The target was the transcriptional repressor NrdR.

Target sequence: MDCPFCSSQQSRVTDKRSSPGGIRRRRECLKCKRRYTTYEKISENGIFVLKKNGTKERFDRVKIETGVEKAFEKRPITKEQIEKMVKEIEEQLRRKGNKEVKSSIIGELVMRKIKKLDNVAYLRFASVYRDFQNIKDFKQELKDL

Starting minibinder sequence: ESRFERRIRLLAYLFAILFKGRSEEEVKRTMDDVFDTFRRFHGASPEDKEEFVRLYEEFAREQ

Predicted structure:
């Protein structure tokens, strides 16, 4: 770890504490004697989303939650239920262990959970976020749900 | 058929399946709600909604 003031790689830890999401360490640079705090955490961000255009972006729970909220506009659902739904999807993806996931797979998982809750919200979500090339593909997807 | 036209046709088909056997009042109310969402996101004319309704009726007869 380089000192943020003089770039020396030599420091000592003067205090170490567990904190939410990681380990907090107070350090003193052995060259310039200035003190700084470092935060060490385990990387949890192993999931990337593959978009149709070939680009990758990090899995973003808030983005998905926003889309689900729009589908449930004026429908009887709480924000907590939406957050639980998206958290379950994220956990399901992490258990499979794949580092990259097609955006279409995420959309299918979302649609399956919405379908169990509300047909109107399901239709709204499908109308905005799905692009099936033909009815046969859609019929097959319904059977697999 | 264009991508936009395909979206309307698939939405009408899905609606016919999911709302089979429901009352005419419930179907009409829900169709207005669902198509309004589609219109706000993709844009649509009154003629597009008429086509949506026509396709729904066609699919509902086939069920």
């Amino acid at each position: 770890m380089d000192c943020p003031f003089c770039s020396s790689q030599q420091s000592r830890v003067t205090d170490k504490r567990s904190s939410p999401g990681g380990i907090r360490r107070r350090r003193e640079c052995l060259k310039c004697k200035r003190r700084y705090t470092t935060y060490e955490k385990i990387s949890e961000n192993g999931i990337f989303v593959l978009k149709k255009n070939g680009t990758k972006e990090r899995f973003d729970r808030v983005k998905i939650e926003t889309g689900v909220e729009k589908a449930f506009e004026k429908r009887p659902i709480t924000k907590e239920q939406i957050e639980k739904m998206v958290k379950e999807i994220e956990e399901q993806l992490r258990r499979k262990g794949n580092k990259e996931v097609k955006s279409s797979i995420i959309g299918e998982l979302v649609m399956r959970k919405i379908k169990k809750l509300d047909n109107v919200a399901y239709l709204r979500f499908a109308s905005v976020y799905r692009d099936f090339q033909n009815i046969k593909d859609f019929k097959q997807e319904l059977k697999d749900l | 058929e264009s991508r936009f036209e395909r979206r309307i046709r698939l939405l009408a088909y899905l609606f016919a399946i999911l709302f089979k056997g429901r009352s005419e009042e419930e179907v009409k109310r829900t169709m207005d709600d669902v198509f309004d969402t589609f219109r706000r996101f993709h844009g649509a004319s009154p003629e597009d909604k008429e086509e949506f309704v026509r396709l729904y009726e066609e699919f509902a007869r086939e069920q």

Every structure and outcome described here reflects how a computational model saw the interface, and none was measured in a laboratory.

## Design 1: Phe41

The first design put histidine in place of the binder's Phe41, which rested against the target's Val128. Predicted binding was essentially unchanged, so the starting sequence remained the parent, the best design so far. Histidine kept the Val128 contact, suggesting that a smaller, more polar ring could serve at this helix 2 position.

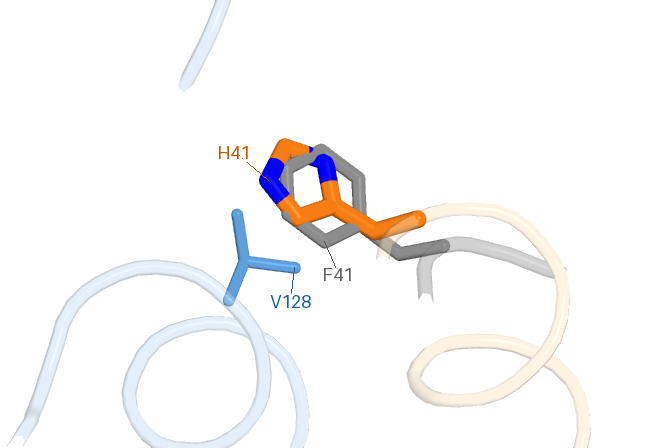
Histidine (orange) in place of Phe41 (gray), with the target's Val128 in blue. Each close-up shows one of several predicted models, with close polar atoms joined by dashes; a bond that most other predictions lack is treated as absent in the text.

## Design 2: Arg6 and Asp33

Alanine went in place of Arg6 on helix 1, and arginine in place of Asp33 on helix 2. Arg6 had formed a salt bridge with the target's Asp131, hydrogen-bonded to its Phe132 backbone and touched its Gln133, while Asp33 had paired with its Arg124. The substitutions were predicted to impair binding severely and were dropped. No reliable pose emerged, but both plausibly removed favorable charge pairs, and Arg33 may have repelled Arg124.

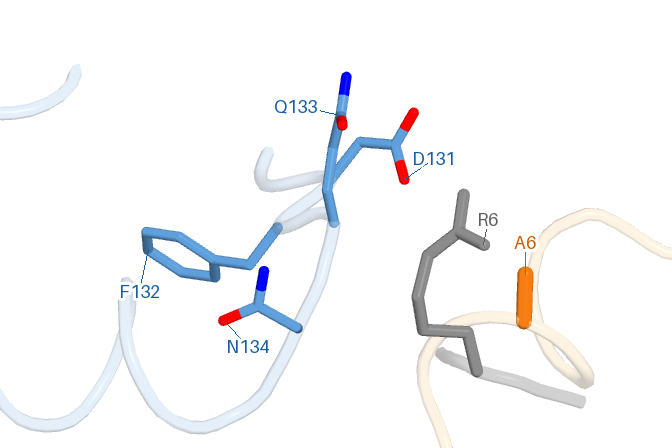
Alanine in place of Arg6, overlaid on the parent's pose, near target residues Asp131, Phe132 and Gln133.

## Design 3: Tyr13 and His42

This design had phenylalanine in place of Tyr13 and tyrosine in place of His42. Tyr13, on helix 1, had lain against the target's Ile135, Phe138 and Lys139, and His42, on helix 2, had hydrogen-bonded to its Ser127 backbone. Predicted binding was reduced, and the parent stayed. The binder's placement was uncertain, so neither the missing hydroxyl at 13 nor the larger ring at 42 could be singled out.

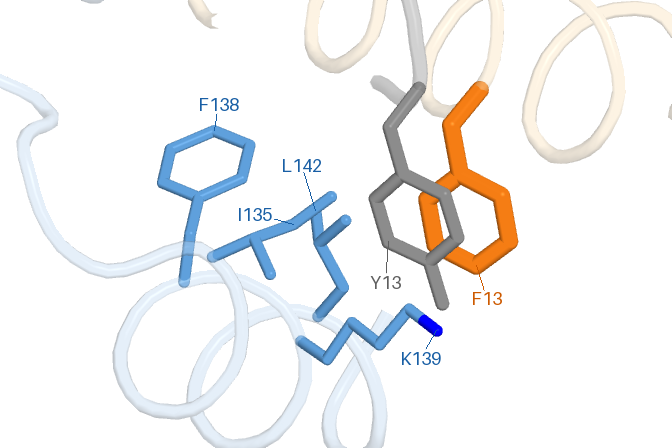
Phenylalanine in place of Tyr13, beside the target's Ile135, Phe138 and Lys139.

## Design 4: Leu18, Phe38 and Phe41

Aspartate was introduced in place of Leu18, threonine in place of Phe38 and lysine in place of Phe41. From helix 1, Leu18 had contacted the target's Lys115, Tyr122 and Leu123, while the two rings had met its Ser127 and Val128, respectively. The design was far inferior by the score and was discarded. It lacked a dependable pose, but putting charged and polar groups into hydrophobic contacts was a likely cost.

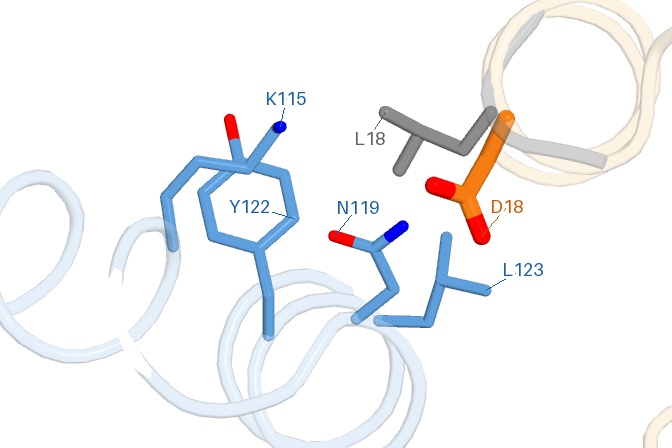
Aspartate in place of Leu18, superimposed on the parent's pose, with the target's Lys115, Tyr122 and Leu123.

## Design 5: Arg6 and Phe38

Next came asparagine in place of Arg6, the partner of the target's Asp131, and leucine in place of Phe38, which touched the target's Ser127. The result was expected to be a weaker binder and was set aside. Its contacts could not be trusted, though a short, neutral asparagine could not have reproduced arginine's salt bridge.

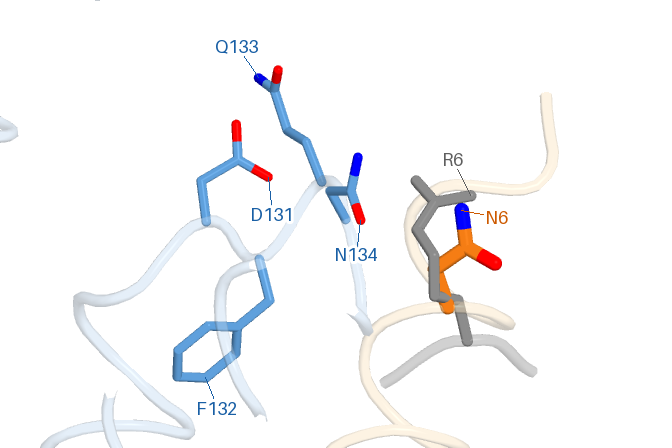
Asparagine in place of Arg6, near the target's Asp131, Phe132 and Gln133.

## Design 6: Leu10

The only substitution was threonine in place of Leu10, a helix 1 residue nestled against the target's Phe132 and Ile135. The score was about level, and the parent was retained. Thr10 still touched Phe132, but neither it nor the binder's Phe59 held on to Ile135, and Arg6 lost its salt bridge to the target's Asp131. The contacts did not explain why these losses cost so little.

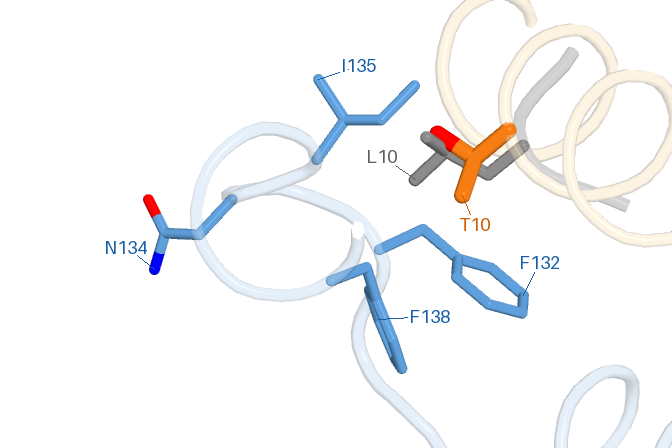
Threonine in place of Leu10, with target residues Phe132, Asn134 and Ile135.

## Design 7: Arg7 and Phe59

Tyrosine stood in place of Arg7 on helix 1, and valine in place of Phe59 on helix 3. Arg7 had hydrogen-bonded to the target's Arg130 backbone and leaned on its Asp131, while Phe59 had reached its Ile135. Together they were predicted to diminish binding and were not kept. The pose was unresolved, leaving lost charge near Asp131 and poorer coverage of Ile135 as possible causes.

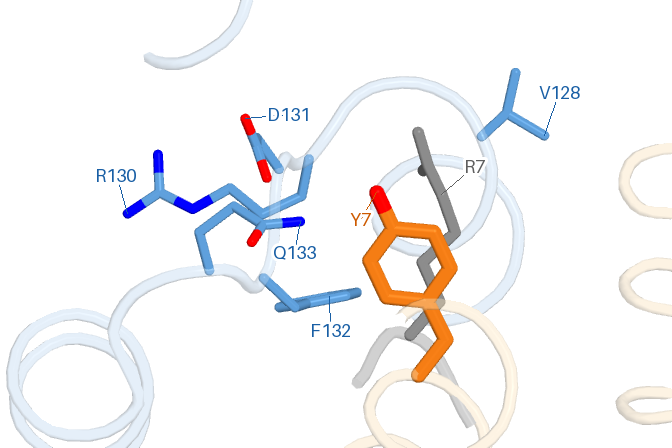
Tyrosine in place of Arg7, beside the target's Arg130, Asp131 and Phe132.

## Design 8: Arg3, Val34 and Phe41

This design combined glutamine in place of Arg3, alanine in place of Val34 and tyrosine in place of Phe41. Arg3, early in helix 1, had made a salt bridge with the target's Asp131; on helix 2, Val34 and Phe41 had touched the target's Leu123 and Val128. It was inferior by the score and went no further. The model could not settle on a pose, although a lost charge pair or thinner packing against Leu123 may have contributed.

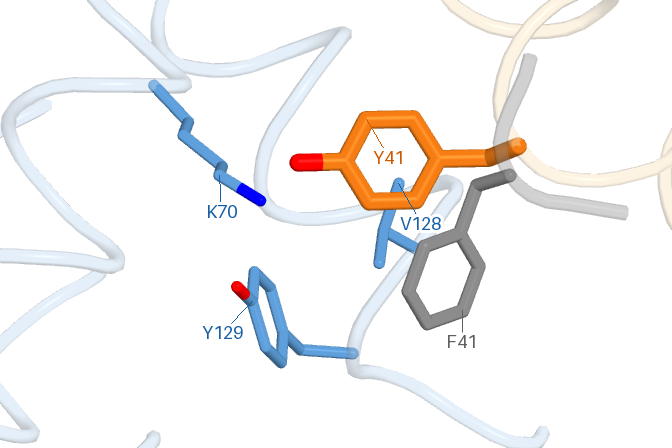
Tyrosine in place of Phe41, with the target's Lys70, Val128 and Tyr129.

## Design 9: Arg7 and Arg40

Tyrosine in place of Arg7 returned, now with glutamate in place of Arg40. Arg7 had engaged the target's Arg130 and Asp131, and Arg40, on helix 2, had formed a salt bridge with its Glu73. Predicted binding was reduced, leaving the parent in place. No trustworthy pose was found, but both substitutions removed positive charge near acidic target residues, and Glu40 may have repelled Glu73.

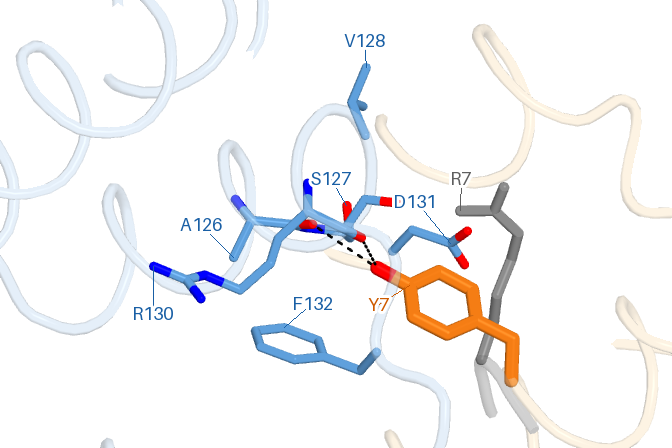
Tyrosine in place of Arg7, near target residues Ser127, Arg130 and Asp131.

## Design 10: Leu14, Thr30 and Asp33

Alanine went in place of Leu14, aspartate in place of Thr30 and leucine in place of Asp33. On helix 1, Leu14 had sat among the target's Tyr122, Leu123, Phe138 and Leu142. On helix 2, Thr30 had only grazed the target's Val120, and Asp33 had paired with its Arg124. The combination was predicted to boost binding greatly and became the parent.

Ala14 touched only Phe138. Asp30 formed a salt bridge with the target's Arg75 and pressed against Val120, while Leu33 met the target's Lys74 and Val120. Elsewhere, the binder's Leu10, Leu18 and Phe19 gained contacts with the target's Asn134, Asn119 and Val120, respectively, and some packing against its Asp131 and Ser127 disappeared. The new charge pair and hydrophobic cover over Val120 probably helped, and the small alanine may have let the helices resettle, but no substitution was tested alone.

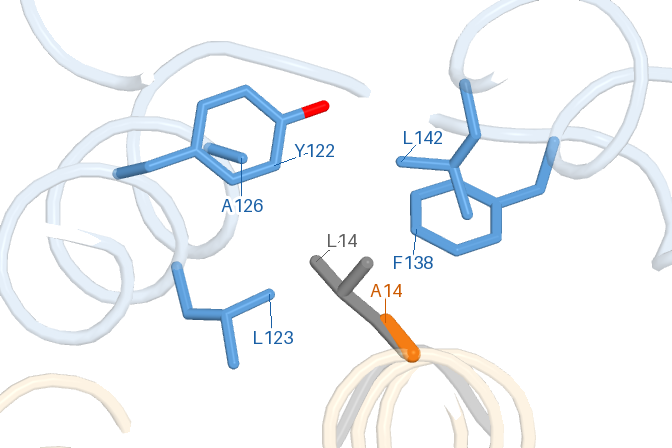
Alanine in place of Leu14, among the target's Tyr122, Leu123, Phe138 and Leu142.

## Design 11: Arg6, Arg9 and Leu10

Helix 1 received histidine in place of Arg6, tryptophan in place of Arg9 and glutamine in place of Leu10. In the new parent, Arg6 touched the target's Gln133, Arg9 brushed its Ile135, and Leu10 contacted its Phe132, Asn134 and Ile135. Predicted binding was sharply reduced, and the design was rejected.

His6 now met Ile135, Trp9 reached the target's Lys139, and Gln10 lay against its Phe132, Ile135 and Phe138. The binder's Arg3 and Arg7 lost their salt bridges to the target's Asp131, and Tyr13 left Ile135. Those losses, with a polar amide in hydrophobic surroundings, may have outweighed the new contacts.

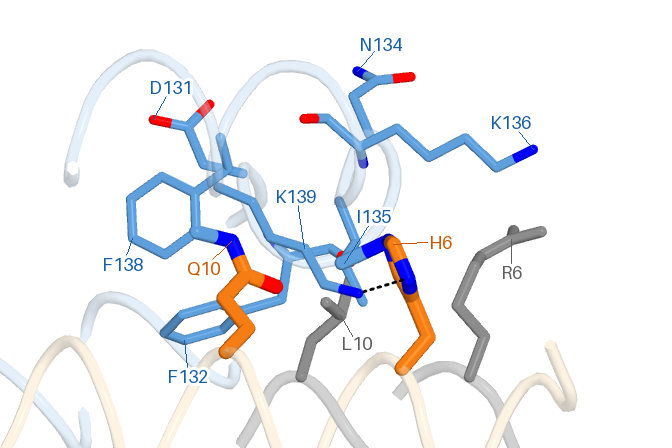
Glutamine in place of Leu10 and histidine in place of Arg6, with the target's Asp131, Phe132, Ile135 and Phe138.

## Design 12: Arg6 and Asp30

Glutamate was put in place of Arg6, which touched the target's Gln133, and alanine in place of Asp30, which engaged its Arg75 and Val120. The pair was predicted to impair binding and was not adopted. Glu6 merely skimmed the target's Ile135, and Ala30 hardly reached Val120. The Arg75 salt bridge vanished, as did those from the binder's Arg3 and Arg7 to the target's Asp131, suggesting a poorer charge match on both helices.

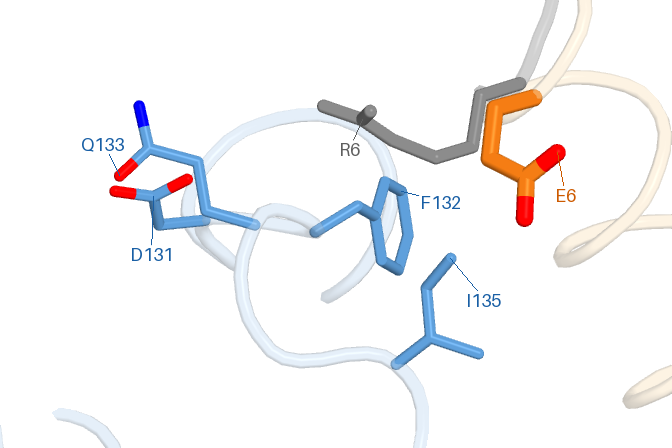
Glutamate in place of Arg6, near the target's Asp131, Gln133 and Ile135.

## Design 13: Ala14, Leu18 and Leu33

This design carried isoleucine in place of Ala14, alanine in place of Leu18 and phenylalanine in place of Leu33. Ala14 had touched the target's Phe138, Leu18 its Asn119, Tyr122 and Leu123, and Leu33 its Lys74 and Val120. Expected to be a much weaker binder, it was abandoned. Without a credible pose, crowding at 14 or 33 and a cavity at 18 remained conjectures.

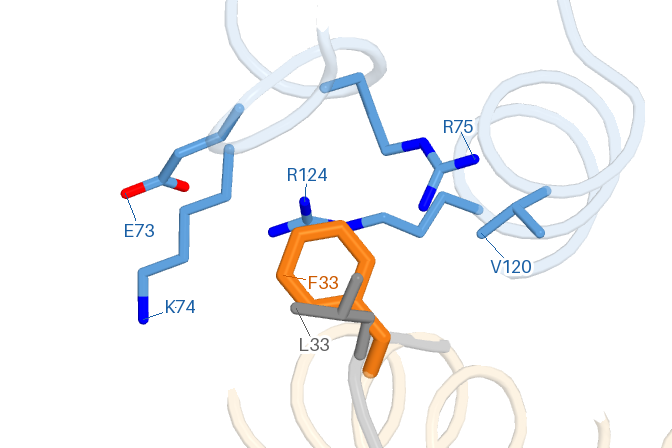
Phenylalanine in place of Leu33, beside the target's Lys74, Val120 and Arg124.

## Design 14: Leu10

Threonine in place of Leu10 was tried again, in a parent where the leucine contacted the target's Phe132, Asn134 and Ile135. Predicted binding was improved, and this design became the parent. Thr10 rested on Phe132, and the binder's Arg3 gained a contact with the target's Gln133. Since the same substitution had been neutral in design 6, the smaller side chain apparently suited the interface as reshaped in design 10.

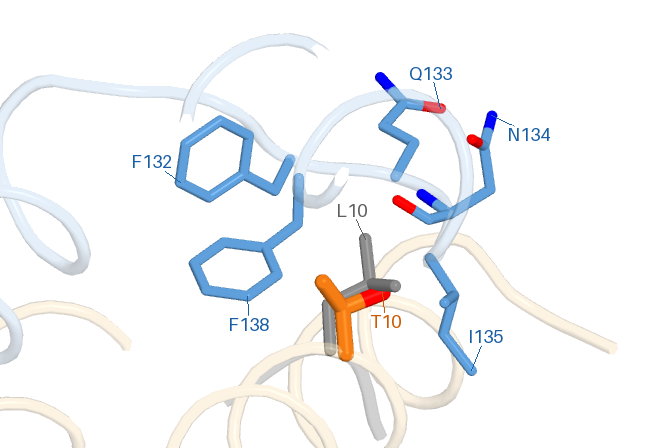
Threonine in place of Leu10, with the target's Phe132, Gln133, Asn134 and Ile135.

## Design 15: Leu33

Isoleucine went in place of Leu33, which lay against the target's Lys74 and Val120. This was predicted to diminish binding, so leucine stayed. Ile33 kept Val120 but touched the target's Arg124 instead of Lys74. As the two side chains are equal in size and both hydrophobic, the position of the branch probably mattered.

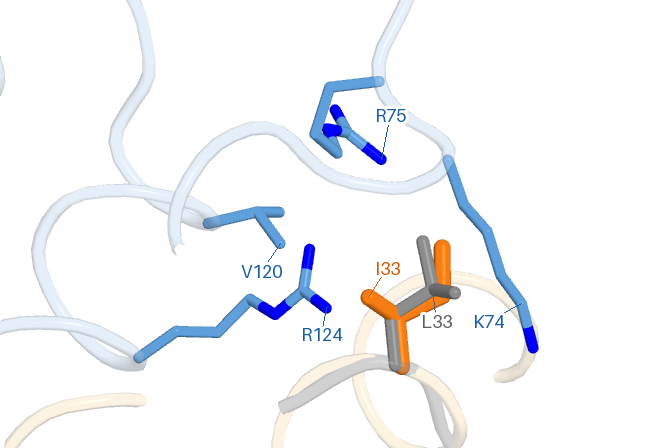
Isoleucine in place of Leu33, near target residues Lys74, Val120 and Arg124.

## Design 16: Leu33 and Phe38

Helix 2 took phenylalanine in place of Leu33 and glycine in place of Phe38. Leu33 had spanned the target's Lys74 and Val120, whereas Phe38 by now made only glancing contact with its Ser127. By the score the design was far inferior, and it was dropped. The binder could not be placed with confidence; the ring may have been too bulky at 33, or glycine may have destabilized the helix.

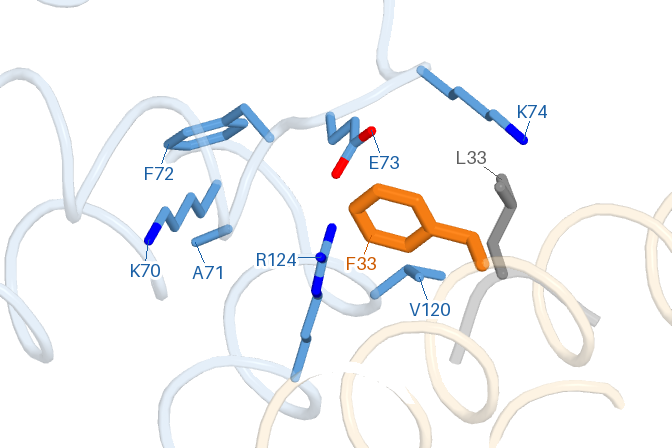
Phenylalanine in place of Leu33, with the target's Glu73, Lys74, Val120 and Arg124.

## Design 17: Phe41 and Glu57

Histidine in place of Phe41 was paired with arginine in place of Glu57. Phe41 had touched the target's Val128, while Glu57, on helix 3, had no consistent target contact. The design was superior by the score, and both substitutions passed into the parent. His41 stayed on Val128, Arg57 found no stable partner on the target, and the binder's Phe19 lost contact with the target's Leu123. These contacts did not explain the gain. Histidine alone had been neutral in design 1, but in a different parent, so the credit could not be assigned.

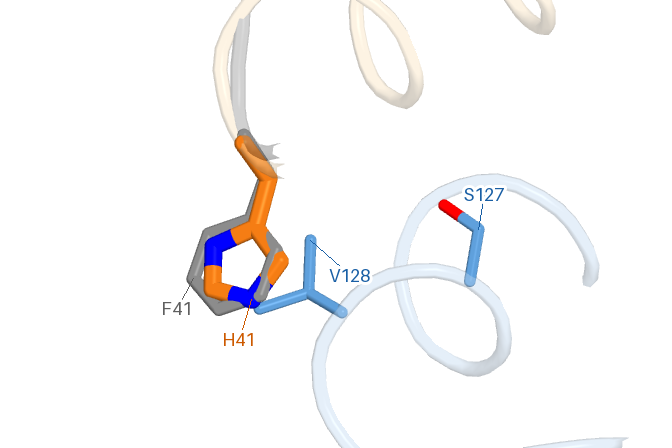
Histidine in place of Phe41, beside the target's Ser127 and Val128.

## Design 18: Arg3, Arg9 and Phe38

Methionine went in place of Arg3, isoleucine in place of Arg9 and tyrosine in place of Phe38. Arg3 had leaned on the target's Gln133, while Arg9 and Phe38 had only brushed its Ile135 and Ser127. Predicted binding was reduced, and the parent stood.

Met3 had no lasting target contact, and Ile9 and Tyr38 remained peripheral. Packing shifted along helix 1: among other changes, Arg7 and Leu11 gained the target's Phe132, while Tyr13 and Leu18 lost its Phe138. That rearrangement or the loss of Arg3 may have been responsible.

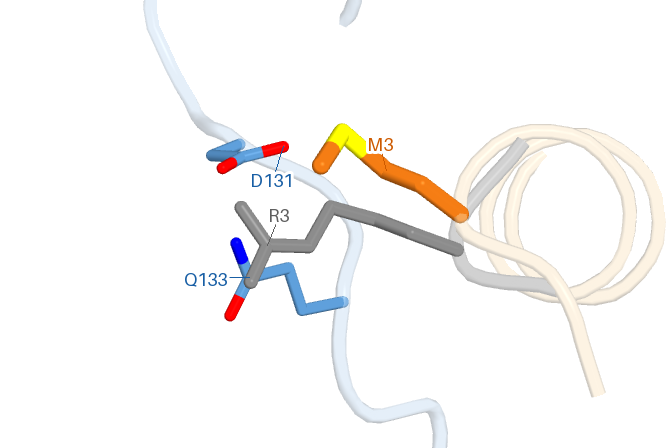
Methionine in place of Arg3, near the target's Asp131 and Gln133.

## What the predictions favored

The best overall was design 17, expected to be a far stronger binder than the start. It carried threonine in place of Leu10, alanine in place of Leu14, aspartate in place of Thr30, leucine in place of Asp33, histidine in place of Phe41 and arginine in place of Glu57.

Final sequence: ESRFERRIRTLAYAFAILFKGRSEEEVKRDMDLVFDTFRRHHGASPEDKEEFVRLYREFAREQ

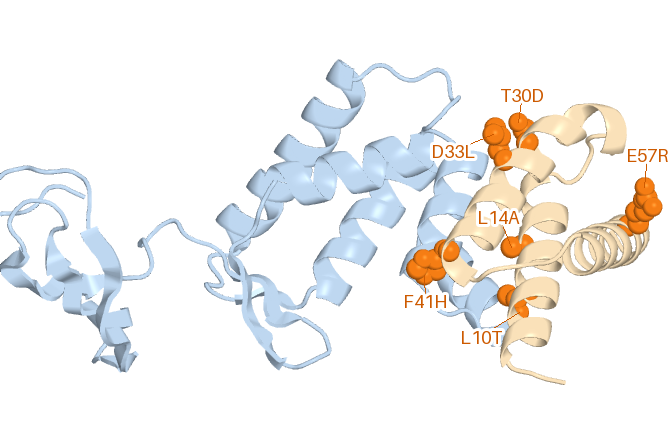
The final complex, with the target in pale blue, the binder in pale orange and side chains that differ from the start as orange spheres.

On helix 1, the predictions favored aromatic and hydrophobic residues at Tyr13, Phe15, Leu18 and Phe19, covering the target's surface around Val120, Leu123, Ile135 and Phe138, with smaller side chains at 10 and 14. They also favored keeping arginines at 3, 6 and 7, near the target's Asp131 and Gln133. Every design that replaced one fared worse, though always alongside other substitutions.

On helix 2, the preferred arrangement had aspartate at 30 facing the target's Arg75, leucine at 33 across its Lys74 and Val120, and arginine at 40 facing its Glu73. Val34 added hydrophobic packing, Thr37 and His42 hydrogen-bonded to the target's Arg124 and Ser127 backbone, and either histidine or phenylalanine at 41 covered its Val128. From helix 3, Phe59 reached the target's Ile135.

The clearest thing to avoid was isoleucine at 33, which was disfavored on its own. Combined substitutions also argued, less directly, against phenylalanine at 33, aspartate or alanine at 18, glutamate at 6 or 40, and replacing Phe38.